Scientist: This site on a UspA domain-containing protein from Halobacteria poses a chemical problem: aromatic and aliphatic side chains lie among charged groups and loop backbone, and a binder has to accommodate them all.

The target is: MTRHVLVPTEGSPLSTKALDIALTDYPDAAITVLHVMDPIGSGLGLIDVMRPQFHDGAPPGTVSIEYWREWHEQAEENADAVFEEAREHAADHDHAIETALEFGKPADIILEYSDKHDVDRIVMGSHCRSGSERFLLGSVAETVVKRASTPVMVVR

The starting minibinder is: SEAERAEKRKSFVKFGVYFLKEIAKTAFAEGDKALLLNGIGIVEFLIETLDDPILRDQARQLLAILRKIEAAYDAGDEARIEELNGEMDEVAAQ

Predicted starting complex, target first:
């Protein structure tokens, strides 16, 4: 019996469809909507603002803290929007969901979260882009399918 | 609410730990100790400025680990740095 379903969600149409399928197919399971943000791998340059040359002799903590706080606040706002939409979908199915915001490389976090929280099933979109890559398995989904120790349903 | 504050605290620590782990890895890979020292300085600043006693305690735990990472950096011990990064994850899980 499936007791815990993990749904990685970034707000794309396919991740929303994956949530709808999870709510429909596992109405009695605990459903966790996981949003993963990667401020470092996304090319935002957060590490660079920590370097001495960025500060040019200024106290290092002041500028870096401002970037850290602003980035974290923006990440929280983005996650809140994703989770609120997910809760509305779940309410339409008379289902309460749990939400989790994690930071890191998406595939690694999905796998780690699944192992640590005894997830029975992963339901995820085949990719996070709209349109042009709908026939290709995205790198996150490919890695999760190859490495997961639990069943993975990939939603097209 | 208390639940919302606890969730925001956990998110802030998770973000901080991810950032500090990447700082430690990058500093070692590039031989840029000043980058690691700046990360330590951020945590020292947070300890002095945070009002939340739970966050302050977690920041103190992270600082203790970061000082061990600094020693591992000086010893050229990458495996020890990876182990200590794992200890920071445990702080974020509280």
């Amino acid at each position: 019996m499936t007791r815990h379903v993990l749904v990685p969600t970034e707000g794309s149409p396919l991740s929303t469809k994956a949530l709808d399928i999870a709510l429909t197919d596992y109405p009695d399971a605990a459903i966790t909507v996981l949003h993963v943000m990667d401020p470092i791998g996304s090319g935002l340059g957060l590490i660079d603002v920590m370097r001495p040359q960025f500060h040019d002799g200024a106290p290092p903590g002041t500028v870096s803290i401002e970037y850290w706080r602003e980035w974290h606040e923006q990440a929280e706002e983005n996650a809140d929007a994703v989770f609120e939409e997910a809760r509305e979908h779940a309410a339409d199915h008379d289902h309460a969901i749990e939400t989790a915001l994690e930071f890191g490389k998406p595939a690694d976090i999905i796998l780690e979260y699944s192992d640590k929280h005894d997830v029975d099933r992963i339901v995820m979109g085949s990719h996070c882009r709209s349109g042009s890559e709908r026939f290709l398995l995205g790198s996150v989904a490919e890695t999760v399918v190859k490495r997961a120790s639990t069943p993975v349903m990939v939603v097209r | 609410s208390e639940a919302e504050r606890a969730e925001k605290r956990k998110s802030f620590v998770k973000f901080g730990v991810y950032f500090l782990k990447e700082i430690a890895k990058t500093a070692f890979a590039e031989g840029d100790k000043a980058l690691l020292l700046n990360g330590i300085g951020i945590v020292e600043f947070l300890i002095e400025t945070l009002d939340d006693p739970i966050l302050r305690d977690q920041a103190r735990q992270l600082l203790a680990i970061l000082r061990k990472i600094e020693a591992a950096y000086d010893a050229g011990d990458e495996a020890r740095i990876e182990e200590l990064n794992g200890e920071m994850d445990e702080v974020a899980a509280q």

Colleague: Computation, not measurement, supplies every structure here and every verdict on whether binding rises, falls or holds. Each design carries binder mutations made on the best so far, the incumbent, and is compared with it.

Scientist: Tyr18, in the binder's first helix, hydrogen-bonds to target Asp38 and lies against Pro39, Ile40, Phe103 and Gly104. Does Tyr18→Leu strengthen or weaken the complex?

Colleague: It is predicted to weaken it, so Tyr18 stays. No reliable bound arrangement emerges, leaving no contacts to inspect. Leucine lacks both the hydroxyl and the flat ring, and either loss could matter.

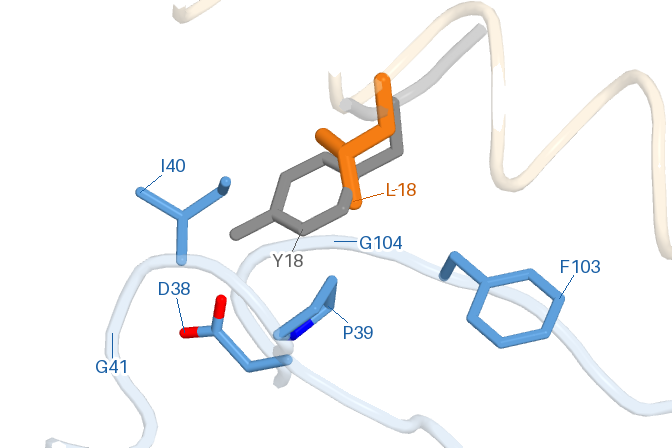
Binder Tyr18→Leu, with the old side chain gray, the new one orange, and target residues including Asp38, Pro39, Ile40 and Phe103 blue. Throughout, dashed lines are the polar contacts of just the one model drawn; only those that persist from model to model count as bonds in the text.

Scientist: In the same helix, Phe15 sits among target Pro39, Trp68, Trp71, His72 and Phe103, while binder Thr26 grazes target Ile47 and Arg51. Is the design with Phe15→Met and Thr26→Ile a stronger binder?

Colleague: No, it is predicted to bind about as well, and neither mutation is kept. Met15 retains the four aromatic partners but loses Pro39, Ile26 rests on Ile47, and binder Leu46 loses target Trp68. The mutations may each be neutral, or they may cancel.

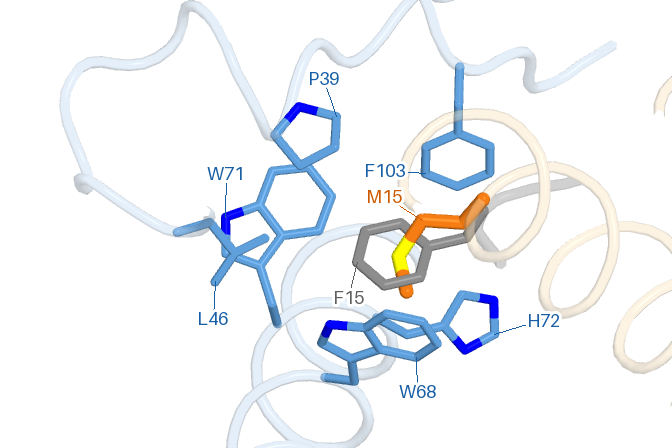
Binder Phe15→Met beside target Pro39, Trp68, Trp71, His72 and Phe103.

Scientist: Take Phe15→Val alone, in that same aromatic pocket. Does binding improve over the incumbent?

Colleague: No, predicted binding declines, and Phe15 remains. The binder cannot be placed with confidence. Valine is probably too short to span the pocket, and its branching near the backbone suits a helix poorly.

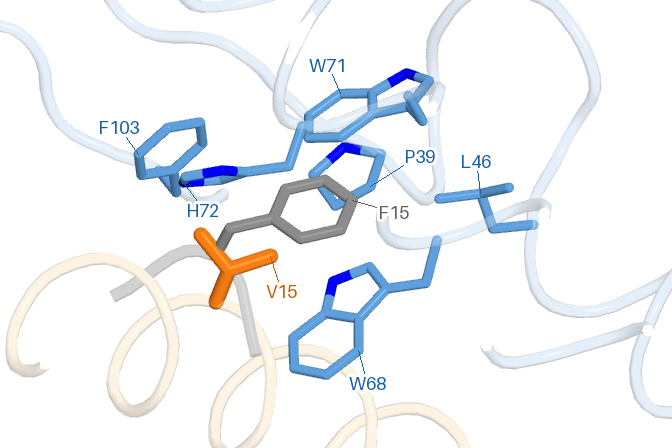
Binder Phe15→Val with target Pro39, Trp68, Trp71, His72 and Phe103.

Scientist: Phe45, in the binder's second helix, leans on target Ile65. What's the likely effect of Phe45→Glu?

Colleague: Likely a gain in binding, by the prediction, so this becomes the incumbent. Glu45 still touches Ile65, and the contacts don't explain the gain. Perhaps this position suits a side chain whose carbons meet the target while its charged tip faces water.

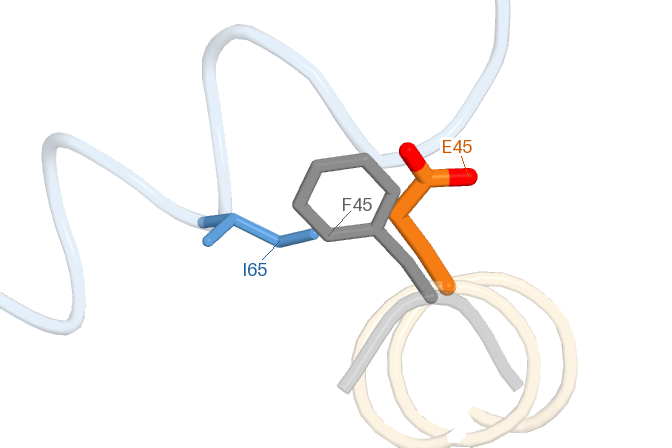
Binder Phe45→Glu next to target Ile65.

Scientist: Glu7, early in the binder's first helix, has no lasting contact with the target. Does Glu7→Arg strengthen or weaken the complex?

Colleague: It strengthens the modelled complex and is carried forward. Arg7 forms a salt bridge with target Glu76. A long, positive side chain plausibly turns an unfavorable charge near that acid into an attraction.

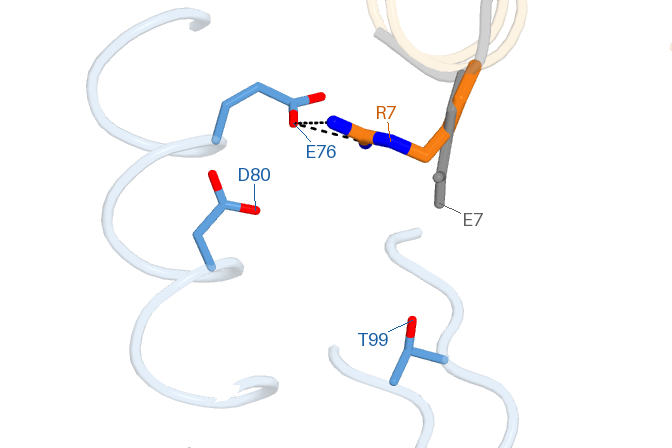
Binder Glu7→Arg with target Glu76, Asp80 and Thr99.

Scientist: Ile42, in the binder's second helix, contacts target Met50, Ser64, Ile65 and Trp68. Binder Leu50, in a loop, has no steady partner. Is the design with Ile42→Val and Leu50→Thr a stronger binder?

Colleague: Yes, far stronger in the prediction, and both mutations are kept. Val42 meets target Val63 instead of Met50 and retains the other three, while Thr50 just brushes target Arg69. Binder Phe12, Ile23 and Glu45 gain target Arg69, Trp68 and Ser64 respectively, though binder Lys14 loses its packing against target Glu102. The smaller valine may let the helices settle closer, but neither mutation can be credited alone.

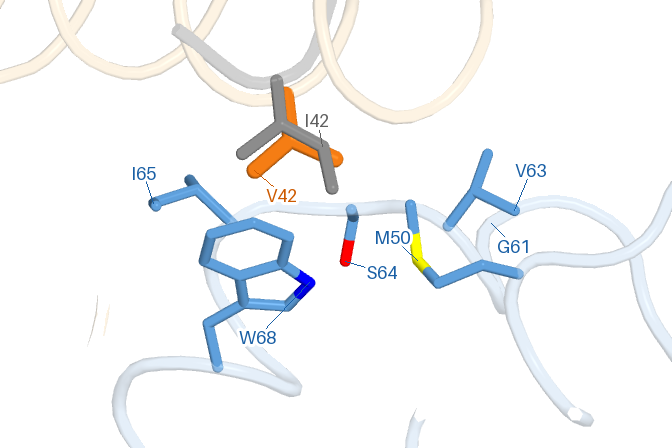
Binder Ile42→Val among target Met50, Val63, Ser64, Ile65 and Trp68.

Scientist: Binder Thr26 now rests against target Ile47. Compared with the incumbent, does Thr26→Gln improve binding?

Colleague: No, computed binding is on a par, so threonine stays. Gln26 keeps Ile47 and hydrogen-bonds to target Arg51. Binder Lys14 regains its packing with target Glu102, while binder Leu35 loses Ile47. The new hydrogen bond may do little more than replace bonds to water.

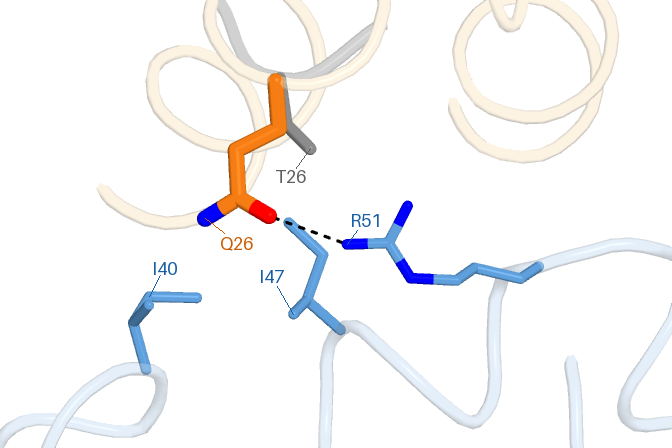
Binder Thr26→Gln near target Ile40, Ile47 and Arg51.

Scientist: Glu22, in the binder's first helix, touches target Ile40 and forms a salt bridge with Lys105. What's the likely effect of Glu22→Trp?

Colleague: No real change is expected, and Glu22 is retained. Tryptophan covers target Ile40 and Ile47 but gives up the salt bridge, and binder Thr26 and Leu35 both lose Ile47. The large ring seems to trade contacts without a net benefit.

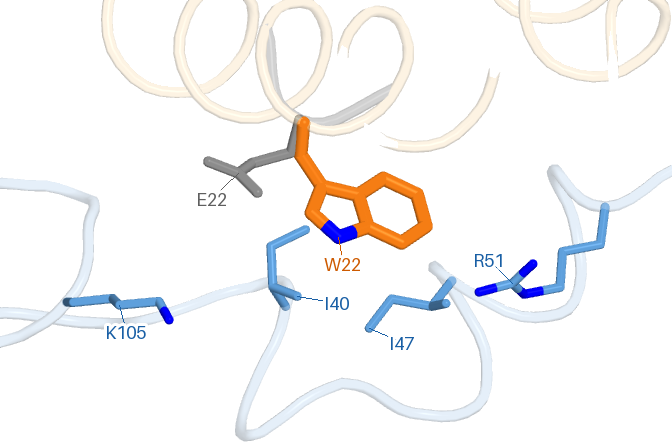
Binder Glu22→Trp with target Ile40, Ile47, Arg51 and Lys105.

Scientist: Lys8, also in that helix, only skims target His72. Does Lys8→Arg strengthen or weaken the complex?

Colleague: It does neither in the prediction, so the incumbent stands. Arg8 forms salt bridges with target Glu76 and Asp80, while binder Thr26 and Leu35 lose target Ile47. Binder Arg7 already pairs with Glu76, so a second arginine may have little to add.

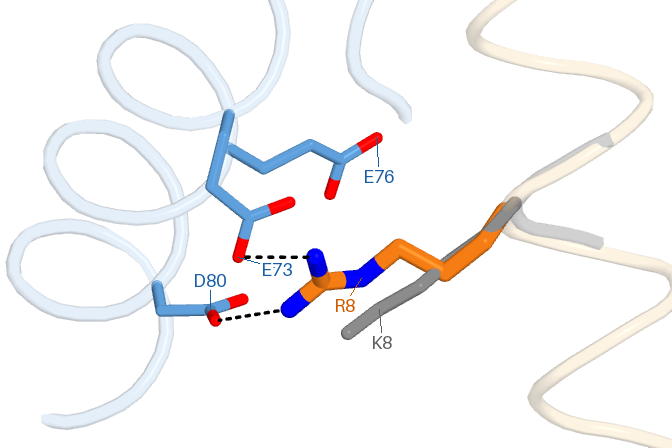
Binder Lys8→Arg near target Glu73, Glu76 and Asp80.

Scientist: Gly16, midway along the binder's first helix, hardly reaches target Trp68. Is the Gly16→Ala design a stronger binder?

Colleague: Yes, it is predicted to be stronger, and it becomes the incumbent. The added methyl sits against Trp68. Binder Phe19 gains target Pro39, and binder Ala34 and Leu37 gain target Pro60, although binder Leu35 and Val42 lose target Ile47 and Ser64 respectively. Alanine probably fills a small gap and steadies the helix too.

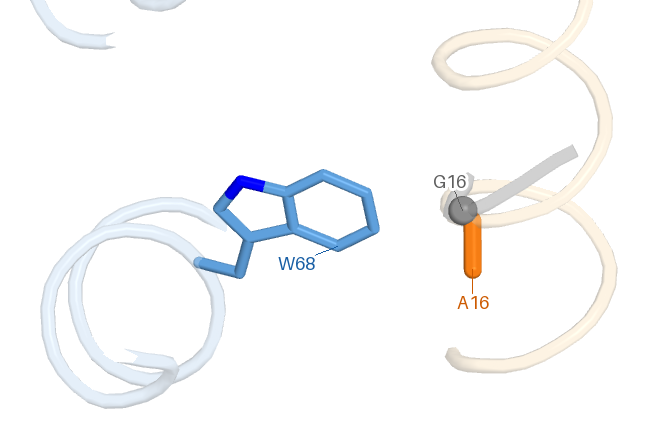
Binder Gly16→Ala beside target Trp68.

Scientist: Binder Val42 now lies among target Met50, Val63, Ile65 and Trp68. Does Val42→Met improve on the incumbent's binding?

Colleague: No, modelled binding declines, and valine stays. Methionine keeps those partners and adds target Ser64. Some contacts form elsewhere, but binder Phe19, Ile23 and Asp32 lose target Pro39, Trp68 and Pro52 respectively. A longer side chain here may nudge the surrounding interface out of place.

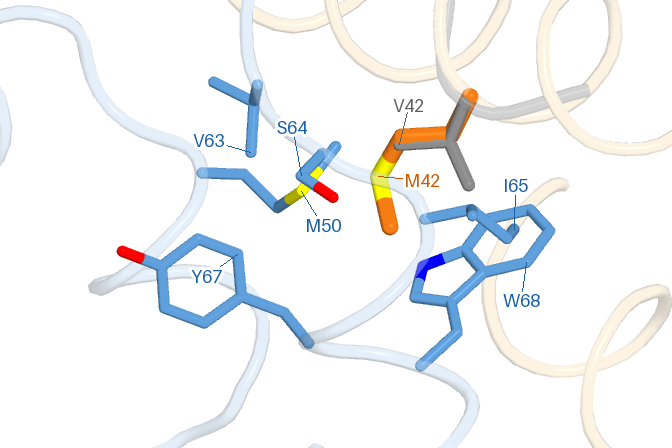
Binder Val42→Met among target Met50, Val63, Ser64, Ile65 and Trp68.

Scientist: Leu35, in the binder's second helix, contacts target Met50. What's the likely effect of Leu35→Val?

Colleague: Likely no real change in computed binding, so it isn't adopted. Val35 still reaches Met50 and adds target Arg51, while binder Phe12 loses target Trp68 and binder Val42 loses Met50. This spot appears to accept either aliphatic side chain.

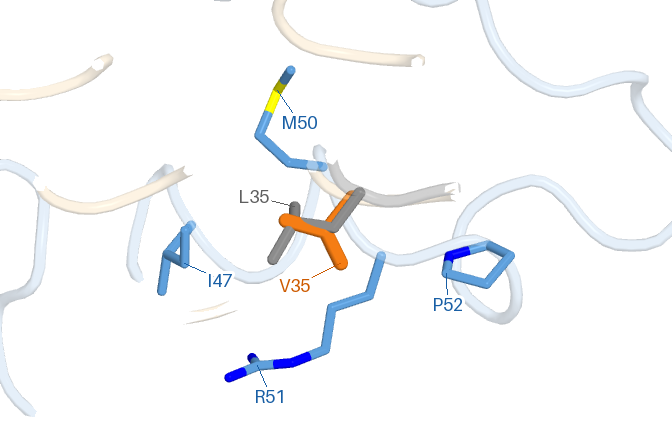
Binder Leu35→Val with target Ile47, Met50, Arg51 and Pro52.

Scientist: Binder Phe15 now touches target Leu46 as well as Pro39, Trp68, Trp71, His72 and Phe103. Does Phe15→Met, by itself, strengthen or weaken the complex?

Colleague: Neither, according to the prediction, and Phe15 stays. Methionine loses Pro39 and Leu46 but holds the aromatic partners, and binder Tyr18 gains packing against target Asp38. Set beside the valine result, this suggests the pocket needs hydrophobic reach more than a ring.

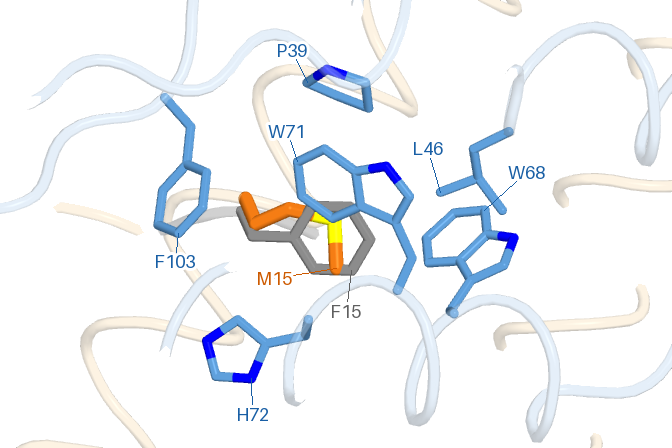
Binder Phe15→Met amid target Pro39, Leu46, Trp68, Trp71, His72 and Phe103.

Scientist: Phe12, in the binder's first helix, lies against target Trp68, Arg69 and His72, and its backbone hydrogen-bonds to His72. Is the Phe12→His design a stronger binder?

Colleague: No, it is predicted to be far weaker, so Phe12 is kept. His12 retains only the packing with His72. Binder Phe19 and Ile23 lose target Pro39 and Trp68 respectively, though binder Leu35 gains target Ile47 and Arg51. The smaller, more polar ring probably cannot cover Trp68 and the carbon chain of Arg69.

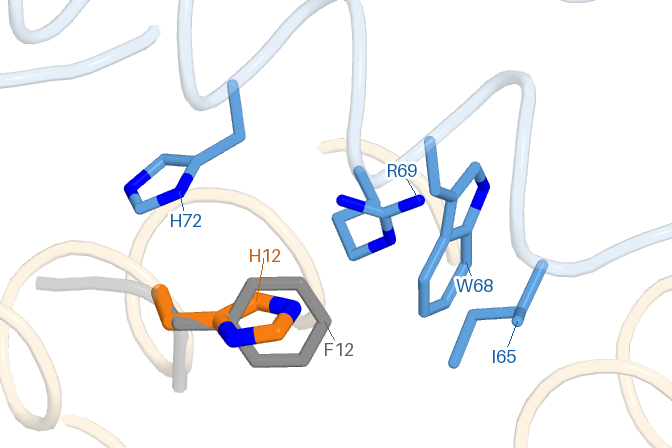
Binder Phe12→His beside target Ile65, Trp68, Arg69 and His72.

Scientist: Phe19, in the binder's first helix, spans target Pro39, Ile40, Leu46, Ile47, Met50 and Trp68. Binder Asp57, in the third helix, has no steady target contact. Do Phe19→Val and Asp57→Glu together improve binding over the incumbent?

Colleague: No, predicted binding is on a par, and neither is carried forward. Val19 loses Ile47 and Met50, and Glu57 remains unengaged. Binder Phe12 loses target Trp68, and binder Ala34 and Leu37 lose target Pro60. Binder Ile23 picks up Ile47, which may compensate, but the contacts don't fully explain this tolerance.

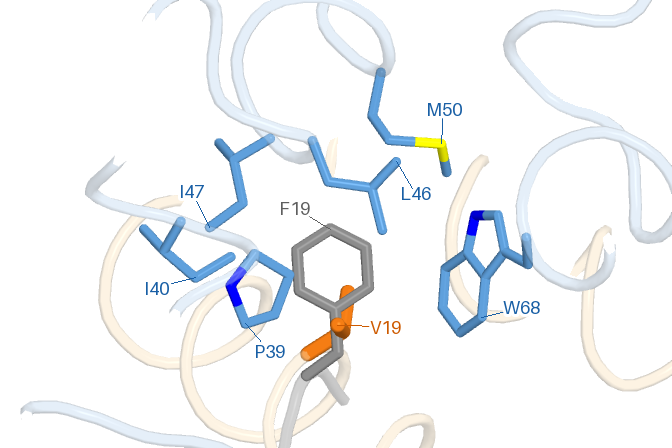
Binder Phe19→Val with target Pro39, Ile40, Leu46, Ile47, Met50 and Trp68.

Scientist: Asn38, in the binder's second helix, hydrogen-bonds to the backbone of target Met50 and Gly61 and touches Val63. What's the likely effect of Asn38→Ile?

Colleague: A loss in binding is expected, so asparagine stays. Ile38 merely rests on Met50. Binder Ala34 and Leu37 lose target Pro60, and binder Asp32 trades target Pro52 for a salt bridge with Arg51. The amide probably pins the target's loop through backbone bonds that isoleucine's side chain cannot make.

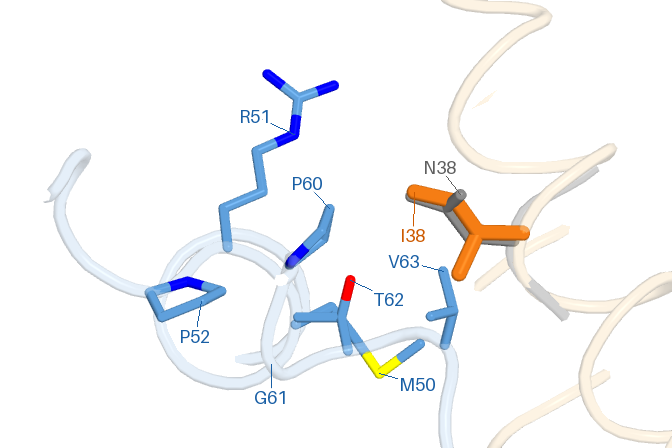
Binder Asn38→Ile near target Met50, Pro52, Pro60, Gly61 and Val63.

Scientist: Which design is best overall?

Colleague: The one carrying Glu7→Arg, Gly16→Ala, Ile42→Val, Phe45→Glu and Leu50→Thr. It is predicted to bind far better than the start, with a confidently modelled interface.

Its sequence is: SEAERARKRKSFVKFAVYFLKEIAKTAFAEGDKALLLNGIGVVEELIETTDDPILRDQARQLLAILRKIEAAYDAGDEARIEELNGEMDEVAAQ

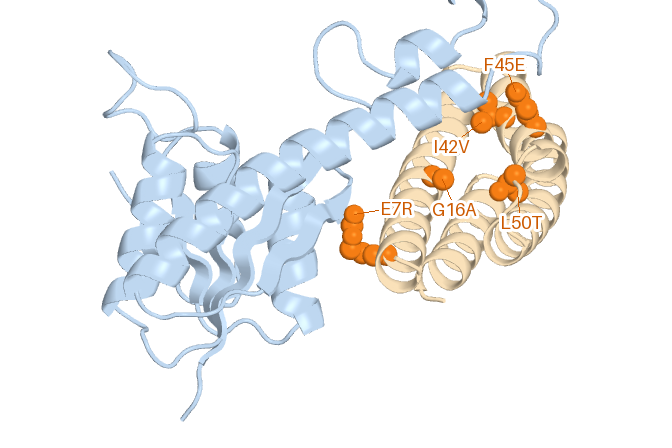
The whole final complex, with the target pale blue, the binder pale orange, and side chains that differ from the start as orange spheres.

Scientist: So what does this target want from a binder?

Colleague: The predictions favor a hydrophobic face fitted around target Trp68 and the neighboring pocket. On the binder's first helix, that means phenylalanine at 12, phenylalanine or methionine at 15, alanine at 16, and tyrosine at 18 to reach target Asp38. Arginine at 7 complements target Glu76. On the second helix, they favor asparagine at 38 for the target's backbone, glutamate at 45 beside target Ile65, and compact valine at 42, whose gain comes jointly with threonine at 50.

Binder positions 8, 19, 22, 26 and 35 look more forgiving, and new contacts there bring no predicted gain. The predictions argue against leucine at 18, valine at 15, methionine at 42, isoleucine at 38 and, above all, histidine at 12.